A tryptophan in a surface loop is the most distinctive residue of this site on a DUF4174 domain-containing protein from Cytophagales. The binder is a 72-residue miniprotein.

Target sequence: MKGLLSLCFLLTVLTVNAQDLSTYQWQNRLLVILSYQENNPMIKKQLRELTSQQQALEERRLLTVVMTPEKYKLASEGKKWVAGSNYSSYQSGKVFEVLLIGLDGSIKQRESGIFTVGKLISIIDSMPMRQAEIRGY

Starting binder: DDEIYDVEKVIAFLKYMERQFELINAEKVVDALEKALSNDSITKKELIKIIKKEYHLSGMSPEEFITLLQSQ

A model of the two together, with the target as the first chain:
Amino acid sequence: MKGLLSLCFLLTVLTVNAQDLSTYQWQNRLLVILSYQENNPMIKKQLRELTSQQQALEERRLLTVVMTPEKYKLASEGKKWVAGSNYSSYQSGKVFEVLLIGLDGSIKQRESGIFTVGKLISIIDSMPMRQAEIRGY
Amino acid sequence: DDEIYDVEKVIAFLKYMERQFELINAEKVVDALEKALSNDSITKKELIKIIKKEYHLSGMSPEEFITLLQSQ
């Protein structure tokens, strides 16, 4: 009688922590691209739109984050996808959204399409803290 | 007015202000706020009192600091 040895592989499940965007409060402004699917062409469209003014956005301390239900990436830093996401905390039931989050961590504007780079700059430059940054002390 | 602020958020804002504007002596205001951390919140009147007592923020008046804090 041949016994079958059951090899129980003990899979070490790495706890995947979703990116905690609160760590960026009073560090960076955030552009958060929320997409249900990672292959949504609107993601690349939004990212491509930002490339024409990359230095201007860096001067405004803007970081860009892409989130799907399963994973996120810090696109403005050229980083790869990381498992885990806070997508459910930010989404409003749409397939694609983009959020502009201020230095204080509050949502300043939500769009169901992309932000043009000109619109992003205009909104940021209307913020009192941005005006103080420009004026100096 | 009797606006209420989260002390940890005021400290984070003040640290950003210090980094962004290279303000001198902001650390004394931070120290006073951290000693008050037994209260999780602070009123506008209490915050102005601390800023005026410890005010060494170069180039920025206490009123301007509060205005920027409120305008977020």

Every statement about binding rests on a prediction for the interface, so structures and outcomes alike are computed, not measured.

At the start, the binder's first helix lies against the target's Trp26, Arg61, Leu103, Met129 and Glu133, while its fourth helix reaches Pro128 and Ala132. All edits are to the binder. Each design is compared with the best so far, called the parent sequence.

## Design 1

Q: What does F21H+L68Y+S71N do to the first and fourth helices?

A: The design scores far below the parent sequence and has no reliable pose. In the parent sequence, binder Phe21 covers the target's Ala132, Glu133 and Tyr137, Leu68 meets Ala132, and Ser71 meets Pro128. Histidine and tyrosine may be too polar for this patch, though the edits cannot be separated.

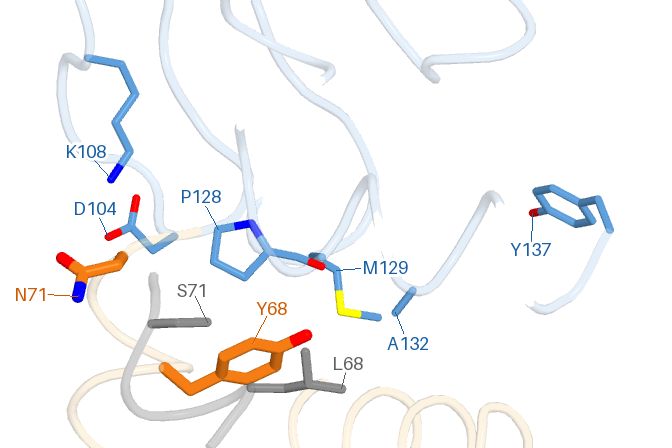
L68Y+S71N near the target's Pro128, Met129 and Ala132, with old side chains gray, new ones orange and target residues blue. The close-ups each come from a single predicted structure, whose polar contacts are dashed; the text goes by what most predictions agree on, which may be fewer bonds.

## Design 2

Q: How does Y16E+M17Y+F21T+M60I fare?

A: It is predicted to bind worse, with no dependable placement. Binder Tyr16 normally touches the target's Trp26, Arg61, Leu103 and Met129, and hydrogen-bonds to Arg61 and Glu133. Glutamate removes that ring and could repel Glu133. The edits also replace Phe21 and the binder methionines resting on target Met129 and Tyr137, so the cause may be shared.

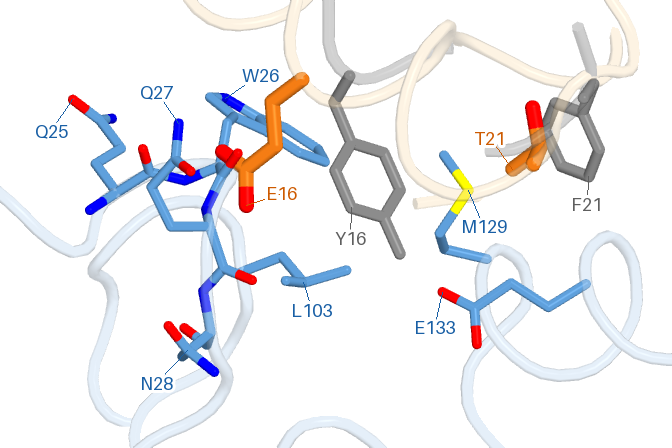
Y16E+F21T laid onto the earlier pose, near the target's Trp26, Leu103, Met129 and Glu133.

## Design 3

Q: What follows from F13S+Y16F+R19L+Q72K?

A: The set is predicted to be severely damaging, and its pose is uncertain. All four original binder residues contact the target's Trp26. Serine lacks Phe13's ring, phenylalanine lacks Tyr16's hydroxyl, and leucine cannot make Arg19's hydrogen bond to the Trp26 backbone. Lys72 may also be unwelcome near target Lys108, to which the parent sequence makes a backbone hydrogen bond.

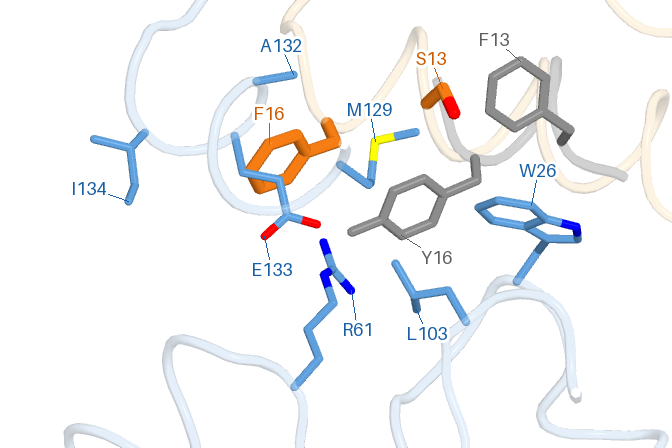
Y16F+F13S laid onto the earlier pose, near the target's Trp26, Arg61, Met129 and Glu133.

## Design 4

Q: And F13A+Y16W+R19D, all in the first helix?

A: This scores far below the parent sequence, without a trustworthy pose. Alanine probably leaves a gap where binder Phe13 meets target Trp26 and Met129. Tryptophan is bulkier than Tyr16 and lacks its hydroxyl, while aspartate cannot donate Arg19's hydrogen bond.

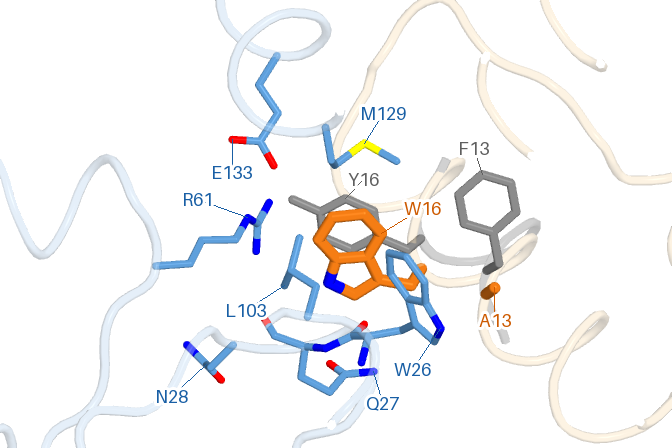
Y16W+F13A laid onto the earlier pose, near the target's Trp26, Arg61, Leu103 and Met129.

## Design 5

Q: What is the effect of F21I+G59E?

A: Predicted binding is much worse, and no clear pose emerges. Binder Gly59 only grazes the target's Tyr137, whereas Phe21 spreads across Ala132, Glu133 and Tyr137. Branched isoleucine may cover that surface poorly, although replacing a flexible loop glycine could also matter.

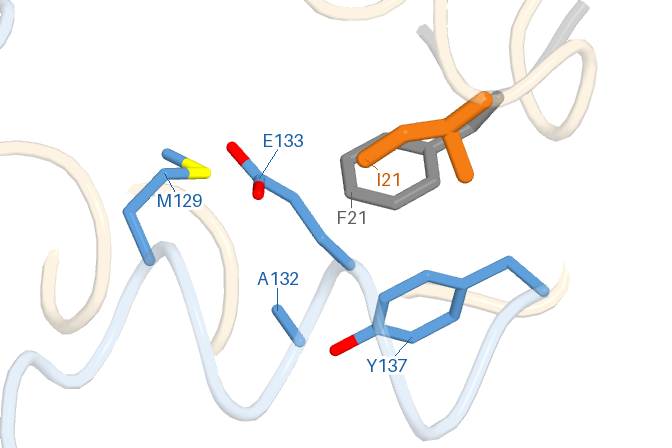
F21I laid onto the earlier pose, beside the target's Met129, Ala132, Glu133 and Tyr137.

## Design 6

Q: How does F65W+Q72A, toward the binder's C-terminus, compare?

A: It scores above the parent sequence, and both edits carry forward. Binder Gln72 touches target Trp26 and Asp104 and makes a backbone hydrogen bond to Lys108. Ala72 instead settles against Trp26 and Met129, suggesting that a small nonpolar residue suits this spot. Binder Ser71 lets go of target Pro128. Position 65 has no lasting target contact before or after, but an indirect contribution remains possible.

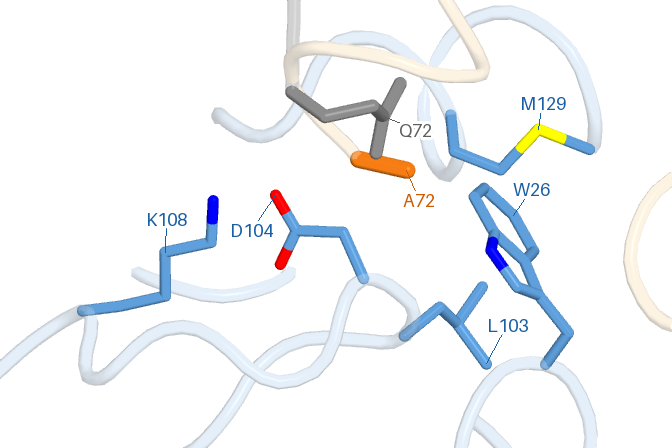
Q72A among the target's Trp26, Leu103, Asp104, Lys108 and Met129.

## Design 7

Q: What comes of A12W+F13Y+Q20M+L69R?

A: These edits are predicted to be highly damaging, leaving the pose unresolved. Binder Ala12, Phe13 and Leu69 all lie against the target's Trp26, so added bulk and charge may crowd it. Methionine also cannot make Gln20's hydrogen bond to target Arg61.

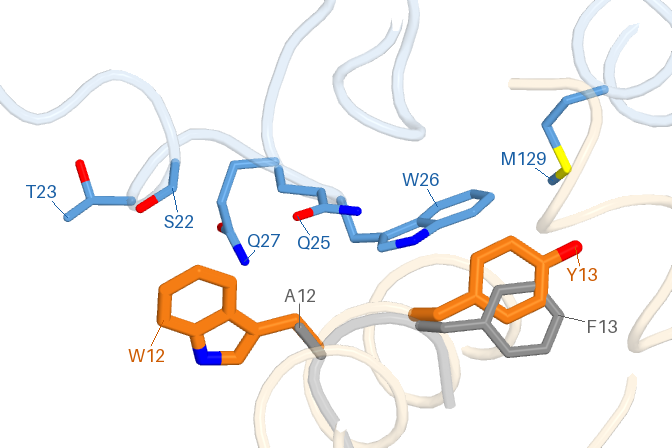
A12W+F13Y laid onto the earlier pose, near the target's Gln25, Trp26 and Met129.

## Design 8

Q: What does E8K+K9S+Q20V do in the first helix?

A: The combination is predicted to be advantageous and becomes the parent sequence. Binder Ser9 hydrogen-bonds to target Gln25, which Lys9 merely leans on. Val20 keeps the contact with target Glu133 but gives up the hydrogen bond to Arg61, so that bond appears dispensable. Position 8 stays clear of the target. Elsewhere, binder Ser71 regains target Pro128, and Ala72 reaches Leu103.

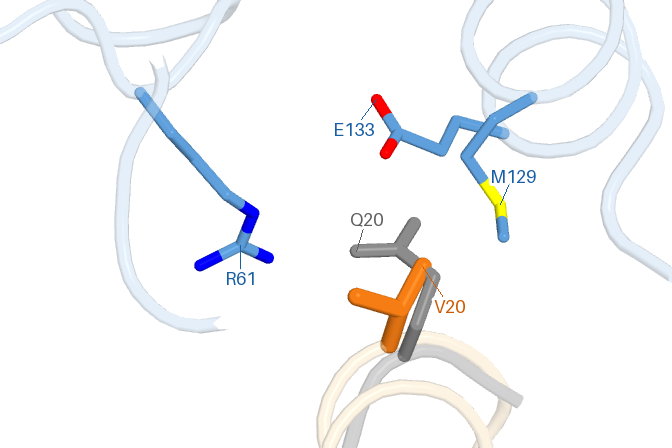
Q20V beside the target's Arg61, Met129 and Glu133.

## Design 9

Q: Where does A12K+T67H+L69F leave the binder?

A: It is predicted to bind better, and all three edits are kept. Binder Ala12 touches only target Trp26. Lys12 lies along Gln25 and Trp26 and hydrogen-bonds to Gln25 and the Ser22 backbone, as a flexible chain with a polar tip can. Binder His67 adds a contact with target Pro128, and Phe69 takes over Leu69's place against Trp26. Any of these could contribute.

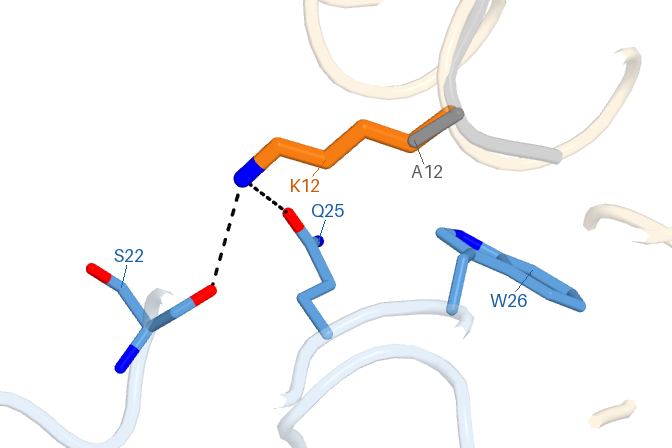
A12K beside the target's Ser22, Gln25 and Trp26.

## Design 10

Q: What about D6S+E22G+E63D?

A: The edits are predicted to be tolerated, with no real gain, and the parent sequence stays. None of these positions holds a stable target contact, before or after. Binder Phe13 loses target Met129 and Val20 loses Glu133, apparently at little cost.

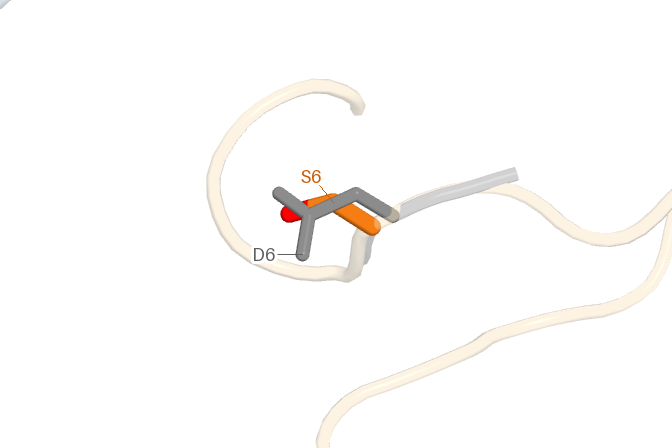
D6S, with no target residue close enough to be drawn.

## Design 11

Q: How does S9H+K12Y+Y16K turn out?

A: It scores far below the parent sequence, with no convincing pose. The edits replace the binder side chains that hydrogen-bond to target Ser22, Gln25 and Glu133. Lysine at 16 would also put a charge near target Arg61 and nonpolar Leu103, which plausibly suits them less than a ring does.

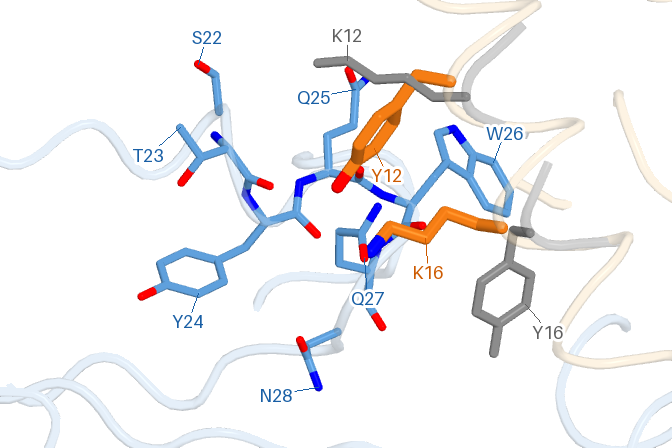
Y16K+K12Y laid onto the earlier pose, near the target's Ser22, Gln25 and Trp26.

## Design 12

Q: What happens with F13R+L57R+H67S?

A: The design is predicted to bind far worse. Binder Arg13 still meets target Trp26 but not Met129, and Ser67 does not reach Pro128. Position 57 remains off the interface. Binder Met17 and Leu68 lose target Met129 and Pro128 respectively, and Lys12 loses its hydrogen bond to Gln25. A charge among nonpolar neighbors may loosen the whole face.

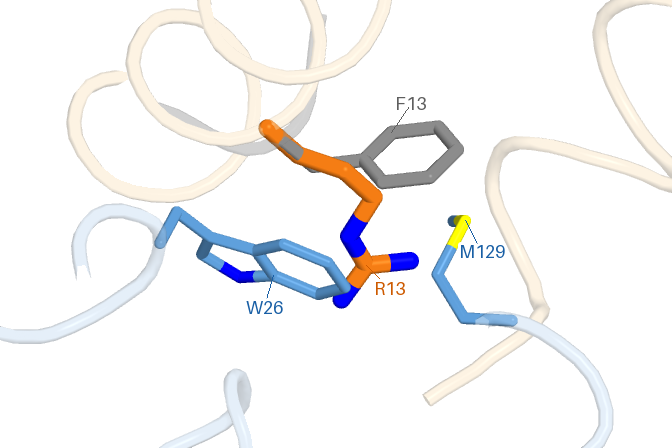
F13R beside the target's Trp26 and Met129.

## Design 13

Q: What is the result of F13L+F21I+I24L+F69S?

A: Heavy damage is predicted. Binder Leu13 keeps target Trp26 but loses Met129, and Ser69 only skims Trp26. Ile21 retains target Ala132 and Glu133 and makes a backbone hydrogen bond with Tyr137, yet no longer covers Met129, Gly136 or Tyr137. Leu24 loses a faint touch on Tyr137, and binder Met17 leaves Met129. Removing three rings likely costs more than binder Val20's new contact with target Arg61 repays.

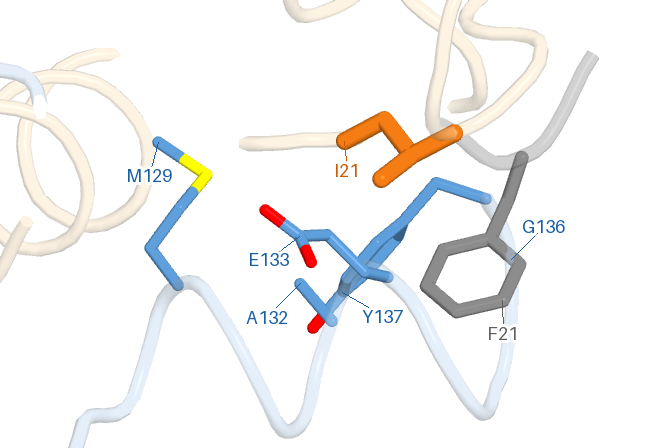
F21I beside the target's Met129, Ala132, Glu133, Gly136 and Tyr137.

## Design 14

Q: How does the pair F13Y+S71L compare?

A: It scores below the parent sequence. Binder Tyr13 still touches target Trp26 and Met129, and Leu71 still touches Pro128. However, binder His67 leaves Pro128, and Ala72 trades its packing and backbone hydrogen bond with target Leu103 for a backbone bond to Lys108. Either larger side chain may be nudging the fourth helix.

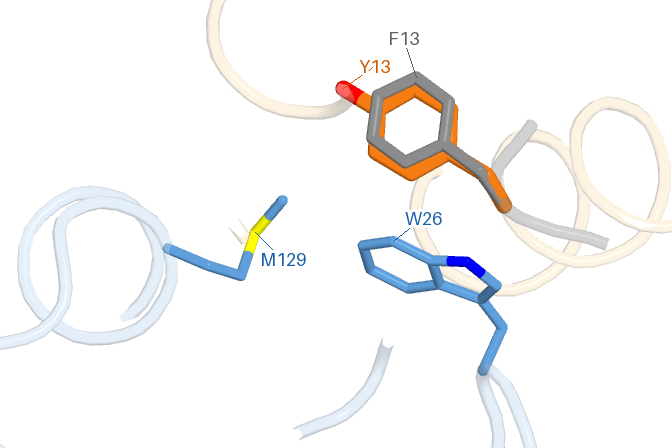
F13Y beside the target's Trp26 and Met129.

## Design 15

Q: What does S9N+A72I change?

A: Predicted binding becomes far worse. Binder Asn9 only brushes target Gln25 and Trp26, without serine's hydrogen bond, and Lys12 loses Gln25 too. Ile72 gives up target Trp26 and Leu103, including the backbone bond, and just grazes Lys108. Binder His67 also leaves target Pro128. Isoleucine may be too bulky for alanine's niche, though both edits disturb contacts.

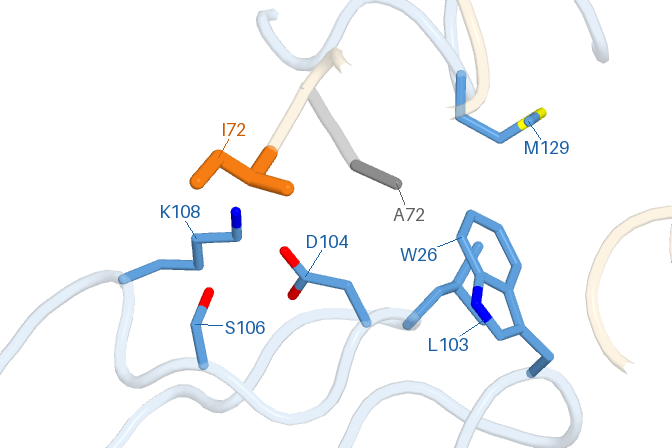
A72I near the target's Trp26, Leu103, Asp104 and Lys108.

## Design 16

Q: How does E34K+G59N+E64K fare?

A: It scores about level with the parent sequence, which is retained. Binder position 34 stays away from the target, and Asn59 grazes target Tyr137 as glycine does. Binder Lys64 brings a positive charge near target Arg61's fellow arginine, Arg135, and Phe21 loses Tyr137, with no evident net penalty.

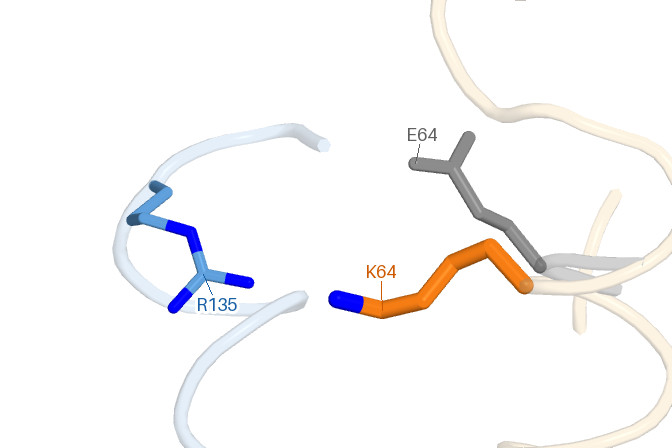
E64K near the target's Arg135.

## Design 17

Q: And I24K+V30I+I48K+E64K?

A: This set scores above the parent sequence and replaces it. Binder positions 24, 30 and 48 end up with no persistent target contact, and Lys64 again sits near the like-charged target Arg135. Binder Phe13 loses target Met129, and Phe21 loses Tyr137. The contacts do not explain the gain, which may arise within the binder's own fold.

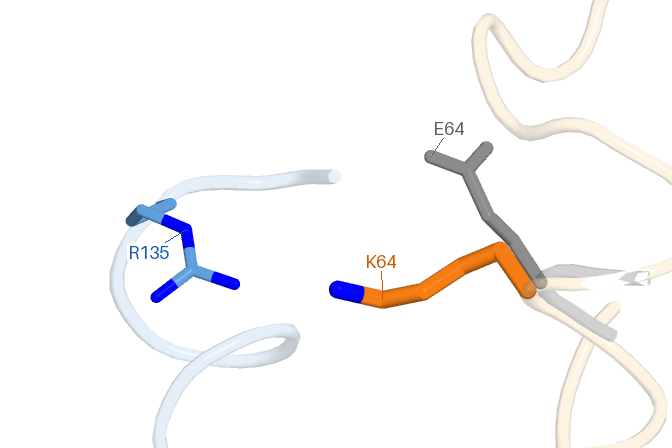
E64K beside the target's Arg135.

## Design 18

Q: What follows from I4E+G59N+M60K?

A: The design is predicted to bind worse and is set aside. Binder positions 4 and 59 make no lasting target contact, and Lys60 rests on target Tyr137 as methionine does. Binder Phe21 and Trp65 gain Tyr137 and Phe13 regains Met129, but Ala72 loses its packing against Leu103. That loss or the new charges may be responsible, though the contacts do not settle it.

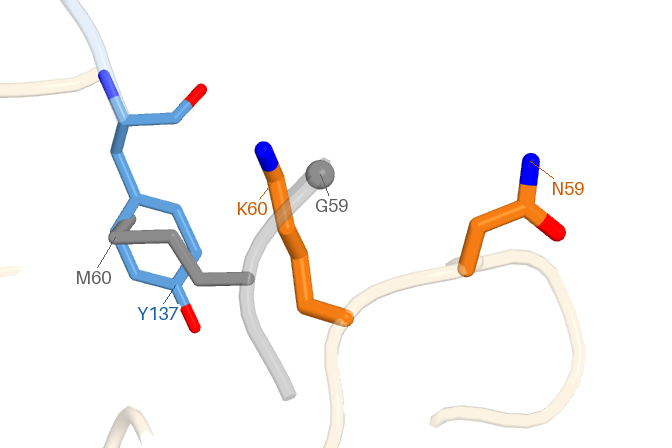
M60K+G59N near the target's Tyr137.

## What the target wants

The best overall is design 17, which carries the edits of designs 6, 8, 9 and 17. It scores far above the starting binder, and its interface is predicted with confidence.

Final binder: DDEIYDVKSVIKFLKYMERVFELKNAEKVIDALEKALSNDSITKKELKKIIKKEYHLSGMSPEKWIHLFQSA

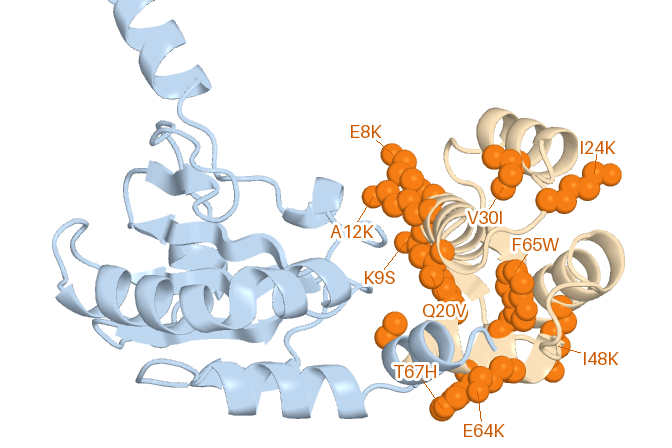
The whole final complex, with the target pale blue, the binder pale orange and side chains that differ from the start as orange spheres.

The predictions favor a binder that surrounds the target's Trp26 with rings and nonpolar chains: Lys12, Phe13, Tyr16, Phe69 and a small Ala72, which also pairs with the backbone of target Leu103. Binder Tyr16 spans to target Arg61, Leu103 and Met129 and hydrogen-bonds to Glu133. At the rim, binder Lys12 and Arg19 donate hydrogen bonds to the target backbone at Ser22 and Trp26, and a small serine is favored at binder position 9.

Along the target's stretch from Pro128 to Tyr137, they favor mostly nonpolar cover from binder Met17, Phe21, Met60 and Leu68, with His67 and a small Ser71 against Pro128. Nearby, valine suffices at binder position 20.

They argue against replacing Phe13, Tyr16 or Phe21, or enlarging positions 71 and 72. Every design that does so scores below its parent sequence, although each carries several edits, so no single position is proven essential.